Client: The target is an ABM domain-containing protein: MTKTLYAEFTVKPGSEARVAEMMRELTEQVRREPGNQLFLPYTRESNPREYFVFEVYRDEAAFQEHITADYGARFNGELADHIEEDGSVLTWLQPVH
The starting antibody Fv, numbered sequentially along each chain: VH: QVQLQESGPGLVKPSETLSLTCTVSGFSRILYFYHWVRQAPGKGLEWLGVILSPDFILYNTPFTSRLTISVDTSKNQFSLKLSSVTAADTAVYYCARINLLLRQHWGQGTLVTVSS VL: EIVLTQSPDFQSVTPKEKVTITCRASQSVSTLLHWYQQKPDQSPKLLIKHATKLISGIPSRFSGSGSGTDFTLTINSLEAEDAATYYCQQNRKGRYTFGQGTKLEIK

Backbone model:
Amino acid sequence: MTKTLYAEFTVKPGSEARVAEMMRELTEQVRREPGNQLFLPYTRESNPREYFVFEVYRDEAAFQEHITADYGARFNGELADHIEEDGSVLTWLQPVH
Amino acid sequence: QVQLQESGPGLVKPSETLSLTCTVSGFSRILYFYHWVRQAPGKGLEWLGVILSPDFILYNTPFTSRLTISVDTSKNQFSLKLSSVTAADTAVYYCARINLLLRQHWGQGTLVTVSS
Amino acid sequence: EIVLTQSPDFQSVTPKEKVTITCRASQSVSTLLHWYQQKPDQSPKLLIKHATKLISGIPSRFSGSGSGTDFTLTINSLEAEDAATYYCQQNRKGRYTFGQGTKLEIK
């Protein structure tokens, strides 16, 4: 069964450009994962510091490979310095059809 | 705030099953990134496993034949069962939440003694 | 399995001295190496993440260095409150390993 989720976090003032660069690099790496089907980062039009990242993985094992990847660990290590929240907020989704 | 509390019997007989529960308060729905770690008296920290998601649990390799970690999302609890215990399994057992950003909340730990 | 080996196992130290603790990994962990402090009857406390990043609220006398297989924790002017056991920890591929620990005592 596919694993579909979105991640949300709010970038601290002054960190916008750095986080955008970090996200671009992460996106390139995530999209190379054999099990990643979609990885789509957005910011909200109402507040460009509010990130929404839509993600789809082939199955639970594919998602576990994603969240344990070394490049992801390095991204999260720096991201902690640049966001308001305790960590990215994950929301799991299921298809309506 | 997230708070964790270990509970269970403090004394277990050799060859029996050690059983502990961690109760999580302050966060209600999805048990991600919850770990069991133990420490034998006078010894170092030993990682036992992690709940990466309620449906995916990663075990430390030496424990895969004896250790079961389970989740009860309705009670906001997760549990550890370690079968066929010996005196070597005497330890303080900790539960902890350690997210991907390494922000952490630890229980206070509970001593389990394996003795006849 | 990645094994972390700390040195020394034990050190008796004088306040205000510089203390160095090393951690060697059996294979590369990149920068995924973290340092913990544990005082008697307490849960472990994270000091440094990702080899070099000091955790908020930890005194600046603590610092970390290294990458790959060789890592160092430094306490630049030891204080009495720093008497504790120190652990390195790696988390490659979501799997945790702790070093065996280094106990520091005050002379």

Consultant: All structures and outcomes here are computed predictions of interface quality, with no experiment behind them.

Client: What about light-chain S to Y at position 30 with K to Q at position 53?

Consultant: Predicted affinity decreases sharply. Light-chain S30 hydrogen-bonds to target R74, and K53 forms a salt bridge with target D81. The candidate cannot be placed reliably, and either mutation could be responsible.

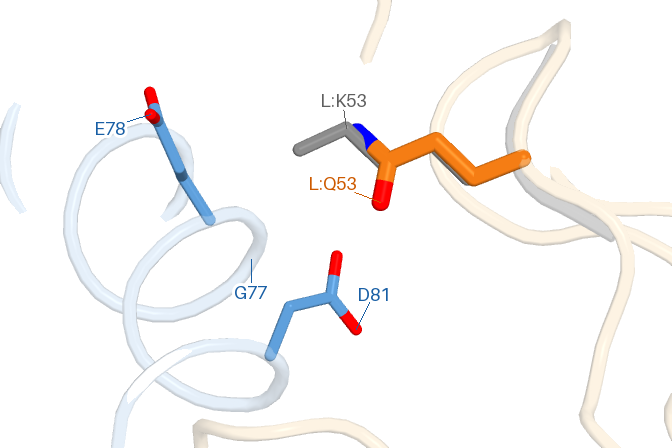
Light-chain K to Q at position 53 near target G77, E78 and D81, with the old side chain gray, the new orange and target residues blue. Each close-up shows one of several predicted models, with close polar atoms joined by dashes; some don't hold up in repeat predictions, and the text doesn't count them.

Client: And light-chain L to D at position 32?

Consultant: That is predicted to be strongly deleterious. Leucine rests against target D70 and A73, whereas aspartate yields no dependable pose. It probably removes hydrophobic packing and repels D70.

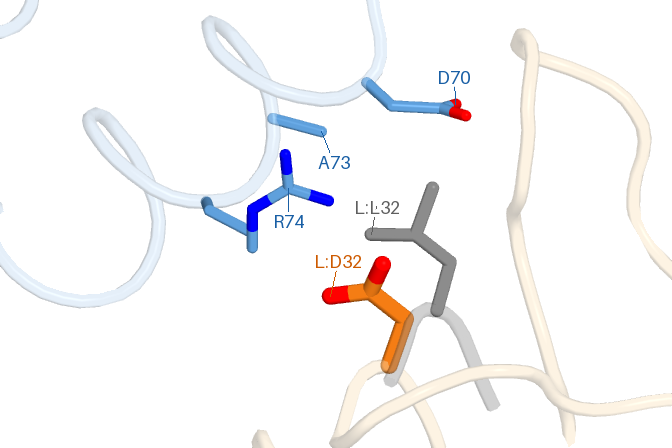
Light-chain L to D at position 32, beside target D70, A73 and R74.

Client: Heavy-chain L to R at position 100?

Consultant: The modelled interface improves, making this the current lead. In this CDR-H3 position, leucine contacts target N76, while arginine also reaches I67 and L90, so length may help. Heavy-chain P54 gains packing against target W92, though heavy-chain Y32 loses its hydrogen bond there.

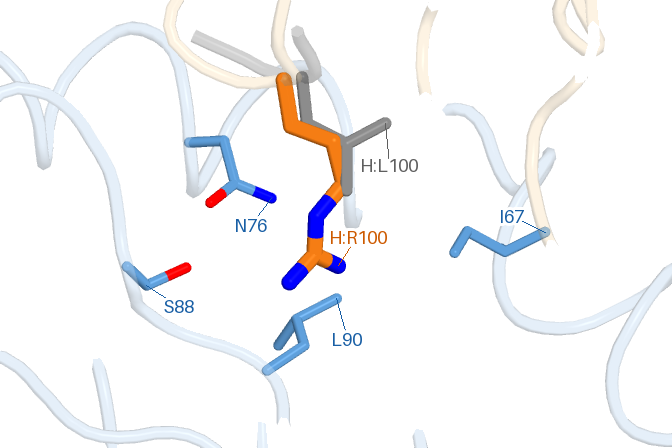
Heavy-chain L to R at position 100, with target I67, N76 and L90.

Client: How does heavy-chain F to L at position 56 fare?

Consultant: It is expected to enhance affinity and becomes the current lead. This CDR-H2 residue trades target I67 and T68 for E60 and F63, keeps Q64, and adds a backbone hydrogen bond to E60. Heavy-chain L52 now meets target I67, and heavy-chain Y32 packs against target L90 and bonds to its backbone. The smaller side chain may let the loops settle better.

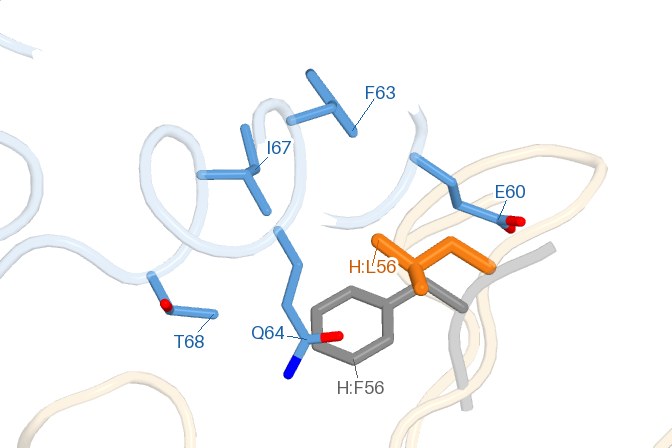
Heavy-chain F to L at position 56, among target E60, F63, Q64 and I67.

Client: Light-chain K to T at position 93?

Consultant: The modelled interface deteriorates markedly. Lysine makes a backbone hydrogen bond to target D70; threonine only grazes target T68. The heavy-chain Y32 and L52 contacts just gained also disappear. Perhaps the branched side chain shifts CDR-L3.

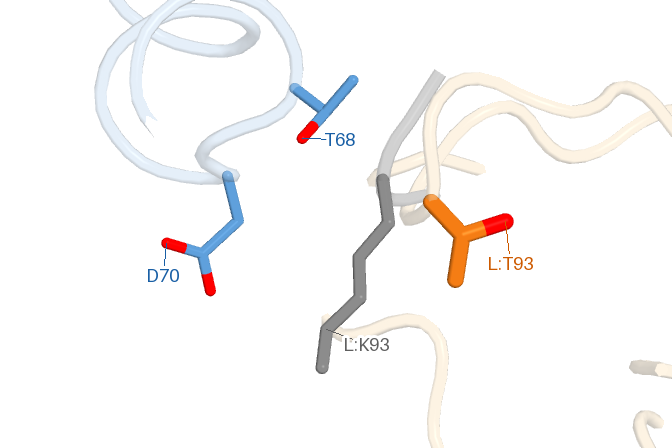
Light-chain K to T at position 93, near target T68 and D70.

Client: What if we revert heavy-chain R to L at position 100?

Consultant: Predicted affinity decreases, so arginine stays. Both residues touch target I67 and N76 here, but with leucine, heavy-chain Y32 loses its hold on target L90. Arginine's advantage may be partly indirect.

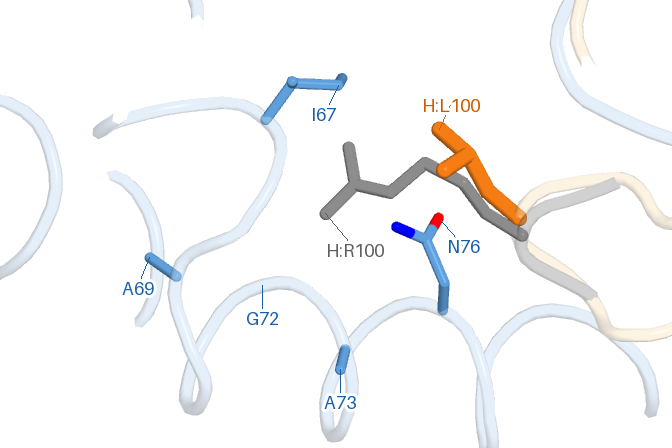
Heavy-chain R to L at position 100, with target I67, A73 and N76.

Client: Heavy-chain R to Y at position 100, plus L to Y at position 101?

Consultant: This candidate is far inferior by the score. In the current lead, R100 contacts target I67 and N76, and L101 lies against target N76, A80, I83 and G87. With the tyrosines, no trustworthy pose emerges. Two rings may crowd this surface, but their effects cannot be separated.

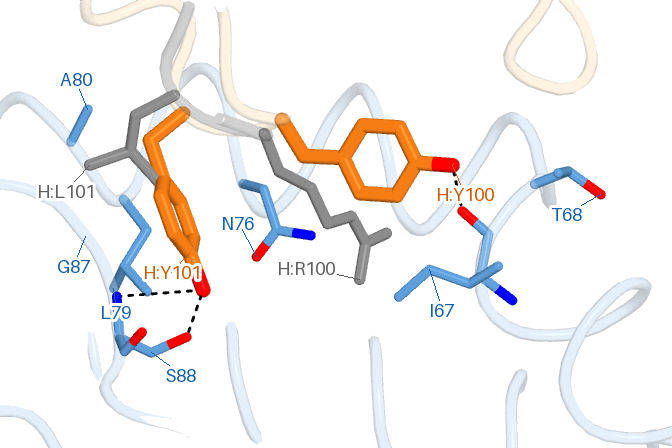
Heavy-chain R to Y at position 100 and L to Y at position 101, near target I67, N76 and A80.

Client: Heavy-chain D to R at position 55 with R to F at position 103?

Consultant: Together they are expected to reduce affinity greatly. D55 pairs with target K3, where arginine brings like charges together. R103 forms a salt bridge with target D86 and hydrogen-bonds to the target backbone at A80, E85 and D86; phenylalanine keeps only packing against D86. Both losses plausibly matter.

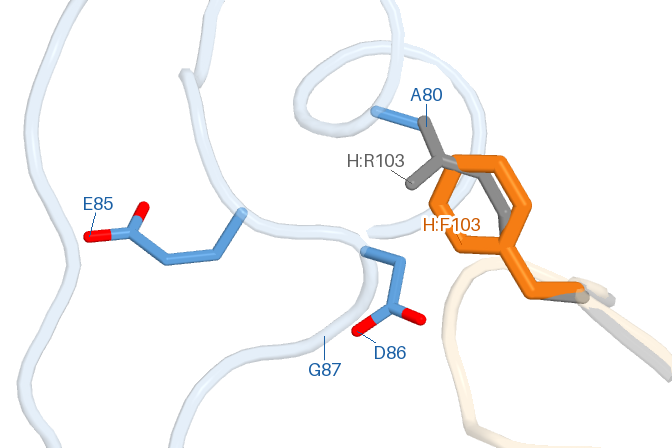
Heavy-chain R to F at position 103, beside target A80, E85 and D86.

Client: Light-chain H to Q at position 50?

Consultant: It is predicted to be neutral, and the current lead stands. Glutamine keeps histidine's contact with target G77 and bonds to the backbone of target R74, while light-chain K49 gains a salt bridge to target D81. Heavy-chain Y32 lets go of target L90, possibly cancelling those gains.

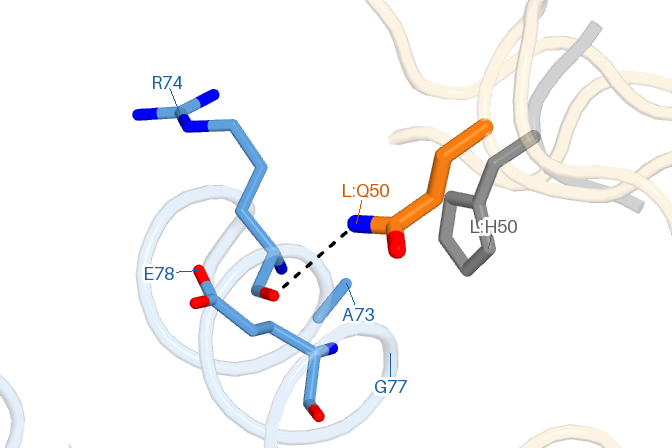
Light-chain H to Q at position 50, near target R74 and G77.

Client: How about heavy-chain N to S at position 99 and R to I at position 100?

Consultant: Predicted affinity decreases steeply. N99 hydrogen-bonds to the backbone of target D86, and R100 lies against target I67 and N76. Shorter replacements might not span these sites, but the candidate's placement is too uncertain to tell.

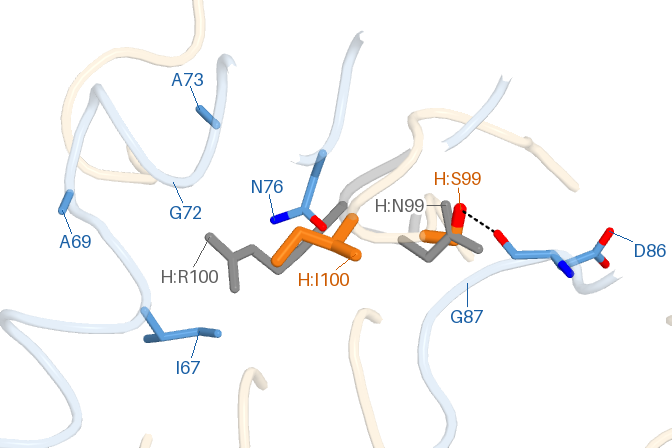
Heavy-chain N to S at position 99 and R to I at position 100, with target I67, N76 and D86.

Client: Heavy-chain N to Q at position 99, with light-chain R to K at position 92?

Consultant: The pair is predicted to be highly deleterious. Lysine preserves arginine's packing and salt bridge with target D70. Glutamine exchanges the bond to target D86 for contact with G87, and heavy-chain R103 loses its bonds to the target backbone at A80 and D86. That suggests a disturbed CDR-H3, without clearing the lysine.

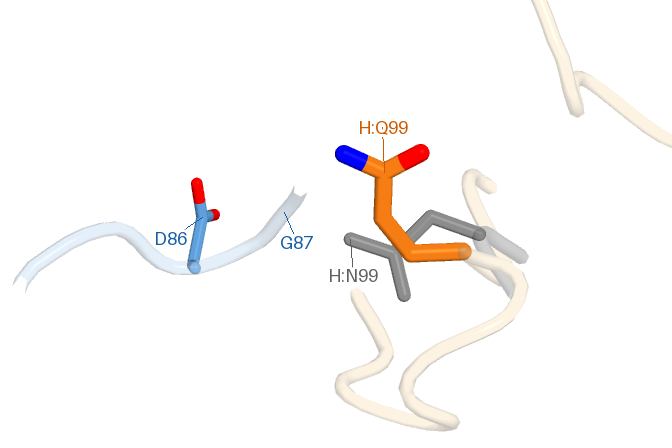
Heavy-chain N to Q at position 99, beside target D86 and G87.

Client: Heavy-chain L to G at position 101, with light-chain S to D at position 30?

Consultant: Predicted affinity increases substantially, and both mutations enter the current lead. Serine only brushes target R74 at this stage, whereas aspartate forms a salt bridge with it. Glycine gives up leucine's packing and just skims target N76, G77 and A80. Elsewhere, heavy-chain I30 reaches target W92, and light-chain G94 bonds backbone to backbone with target T68. The gain could come from charge pairing, reduced bulk or both.

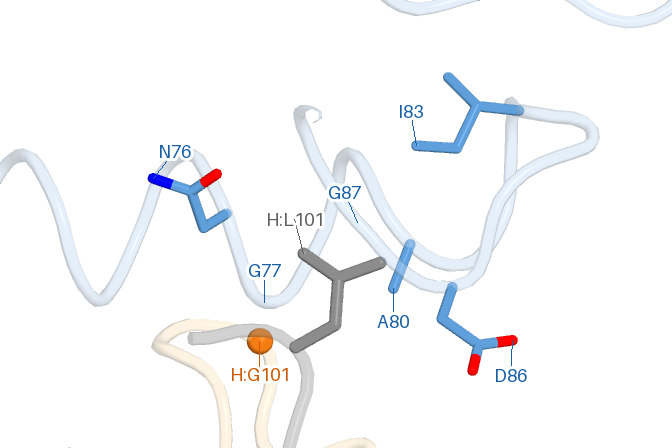
Heavy-chain L to G at position 101, among target N76, G77, A80 and G87.

Client: Light-chain L to K at position 32?

Consultant: That is expected to reduce affinity severely. Leucine sits against target D70 and A73, and lysine leaves no credible pose. Since both charges fare badly, this spot probably needs nonpolar packing despite the neighboring acid.

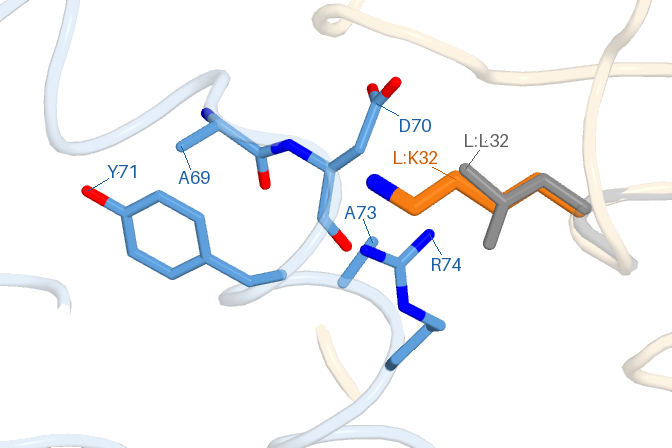
Light-chain L to K at position 32, overlaid on the earlier design's pose, with target D70, A73 and R74.

Client: Heavy-chain G to Y at position 101, and light-chain K to L at position 93?

Consultant: The modelled interface deteriorates greatly. Leucine retains the backbone bond to target D70. Where glycine makes little contact, tyrosine presses against target N76, L79, A80, G87 and S88, yet heavy-chain I30 loses target W92 and heavy-chain Y32 loses target L90. The ring may shift the binder, although the light-chain mutation could contribute.

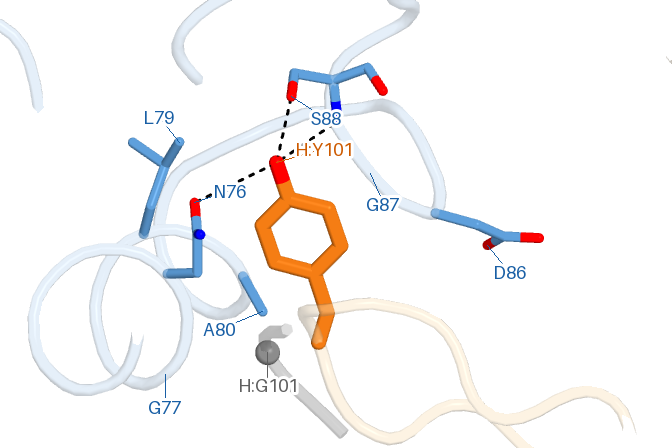
Heavy-chain G to Y at position 101, among target N76, L79, A80 and S88.

Client: Heavy-chain N to E at position 99?

Consultant: Predicted affinity is essentially unchanged, so asparagine stays. Glutamate replaces the hydrogen bond to target D86 with packing against D86 and G87. The contacts do not explain why an acid is tolerated beside another.

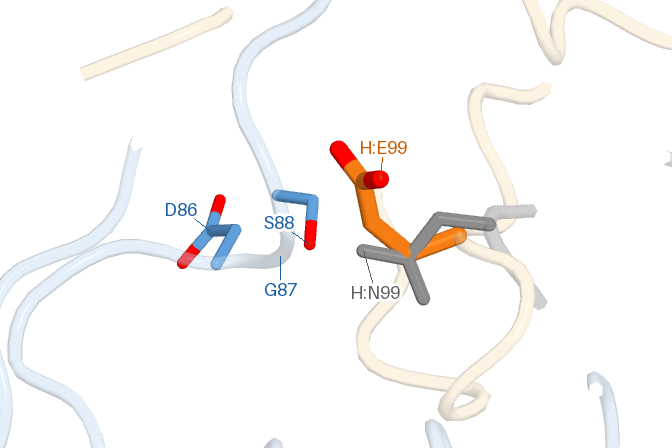
Heavy-chain N to E at position 99, near target D86, G87 and S88.

Client: Which design is best overall?

Consultant: The current lead, whose predicted affinity is far above the start's. It carries heavy-chain F to L at position 56, L to R at position 100 and L to G at position 101, plus light-chain S to D at position 30.

Its sequence is: VH: QVQLQESGPGLVKPSETLSLTCTVSGFSRILYFYHWVRQAPGKGLEWLGVILSPDLILYNTPFTSRLTISVDTSKNQFSLKLSSVTAADTAVYYCARINRGLRQHWGQGTLVTVSS VL: EIVLTQSPDFQSVTPKEKVTITCRASQSVDTLLHWYQQKPDQSPKLLIKHATKLISGIPSRFSGSGSGTDFTLTINSLEAEDAATYYCQQNRKGRYTFGQGTKLEIK

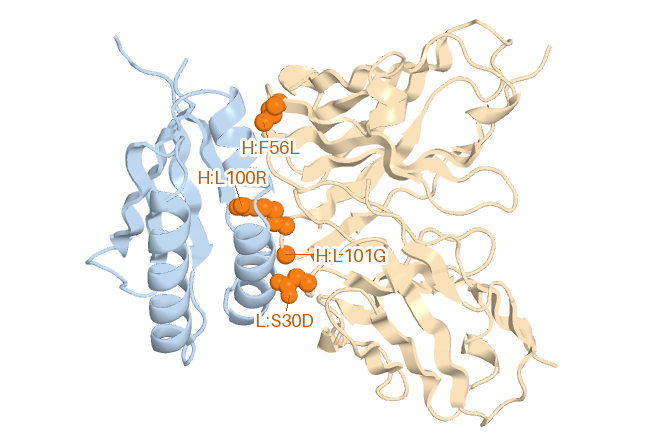
The final complex, with the target pale blue, the binder pale orange and side chains that differ from the start as orange spheres.

Client: What does this target want from a binder?

Consultant: The predictions favor complementary charges: light-chain D30 against target R74, light-chain R92 against target D70, light-chain K49 and K53 against target D81, heavy-chain D55 against target K3, and heavy-chain R103 against target D86.

Against the target's helices, they favor leucine at light-chain 32 and heavy-chain 56, a long arginine at heavy-chain 100, and lysine over threonine at light-chain 93. Heavy-chain I30 and Y32 cover the target strand bearing L90 and W92. Glycine at heavy-chain 101 is favored in combination with light-chain D30, while heavy-chain 99 tolerates glutamate and light-chain 50 glutamine.

They argue against either charge at light-chain 32 and, less certainly because those mutations come in pairs, against tyrosine at heavy-chain 100 or 101 and against breaking the salt bridges.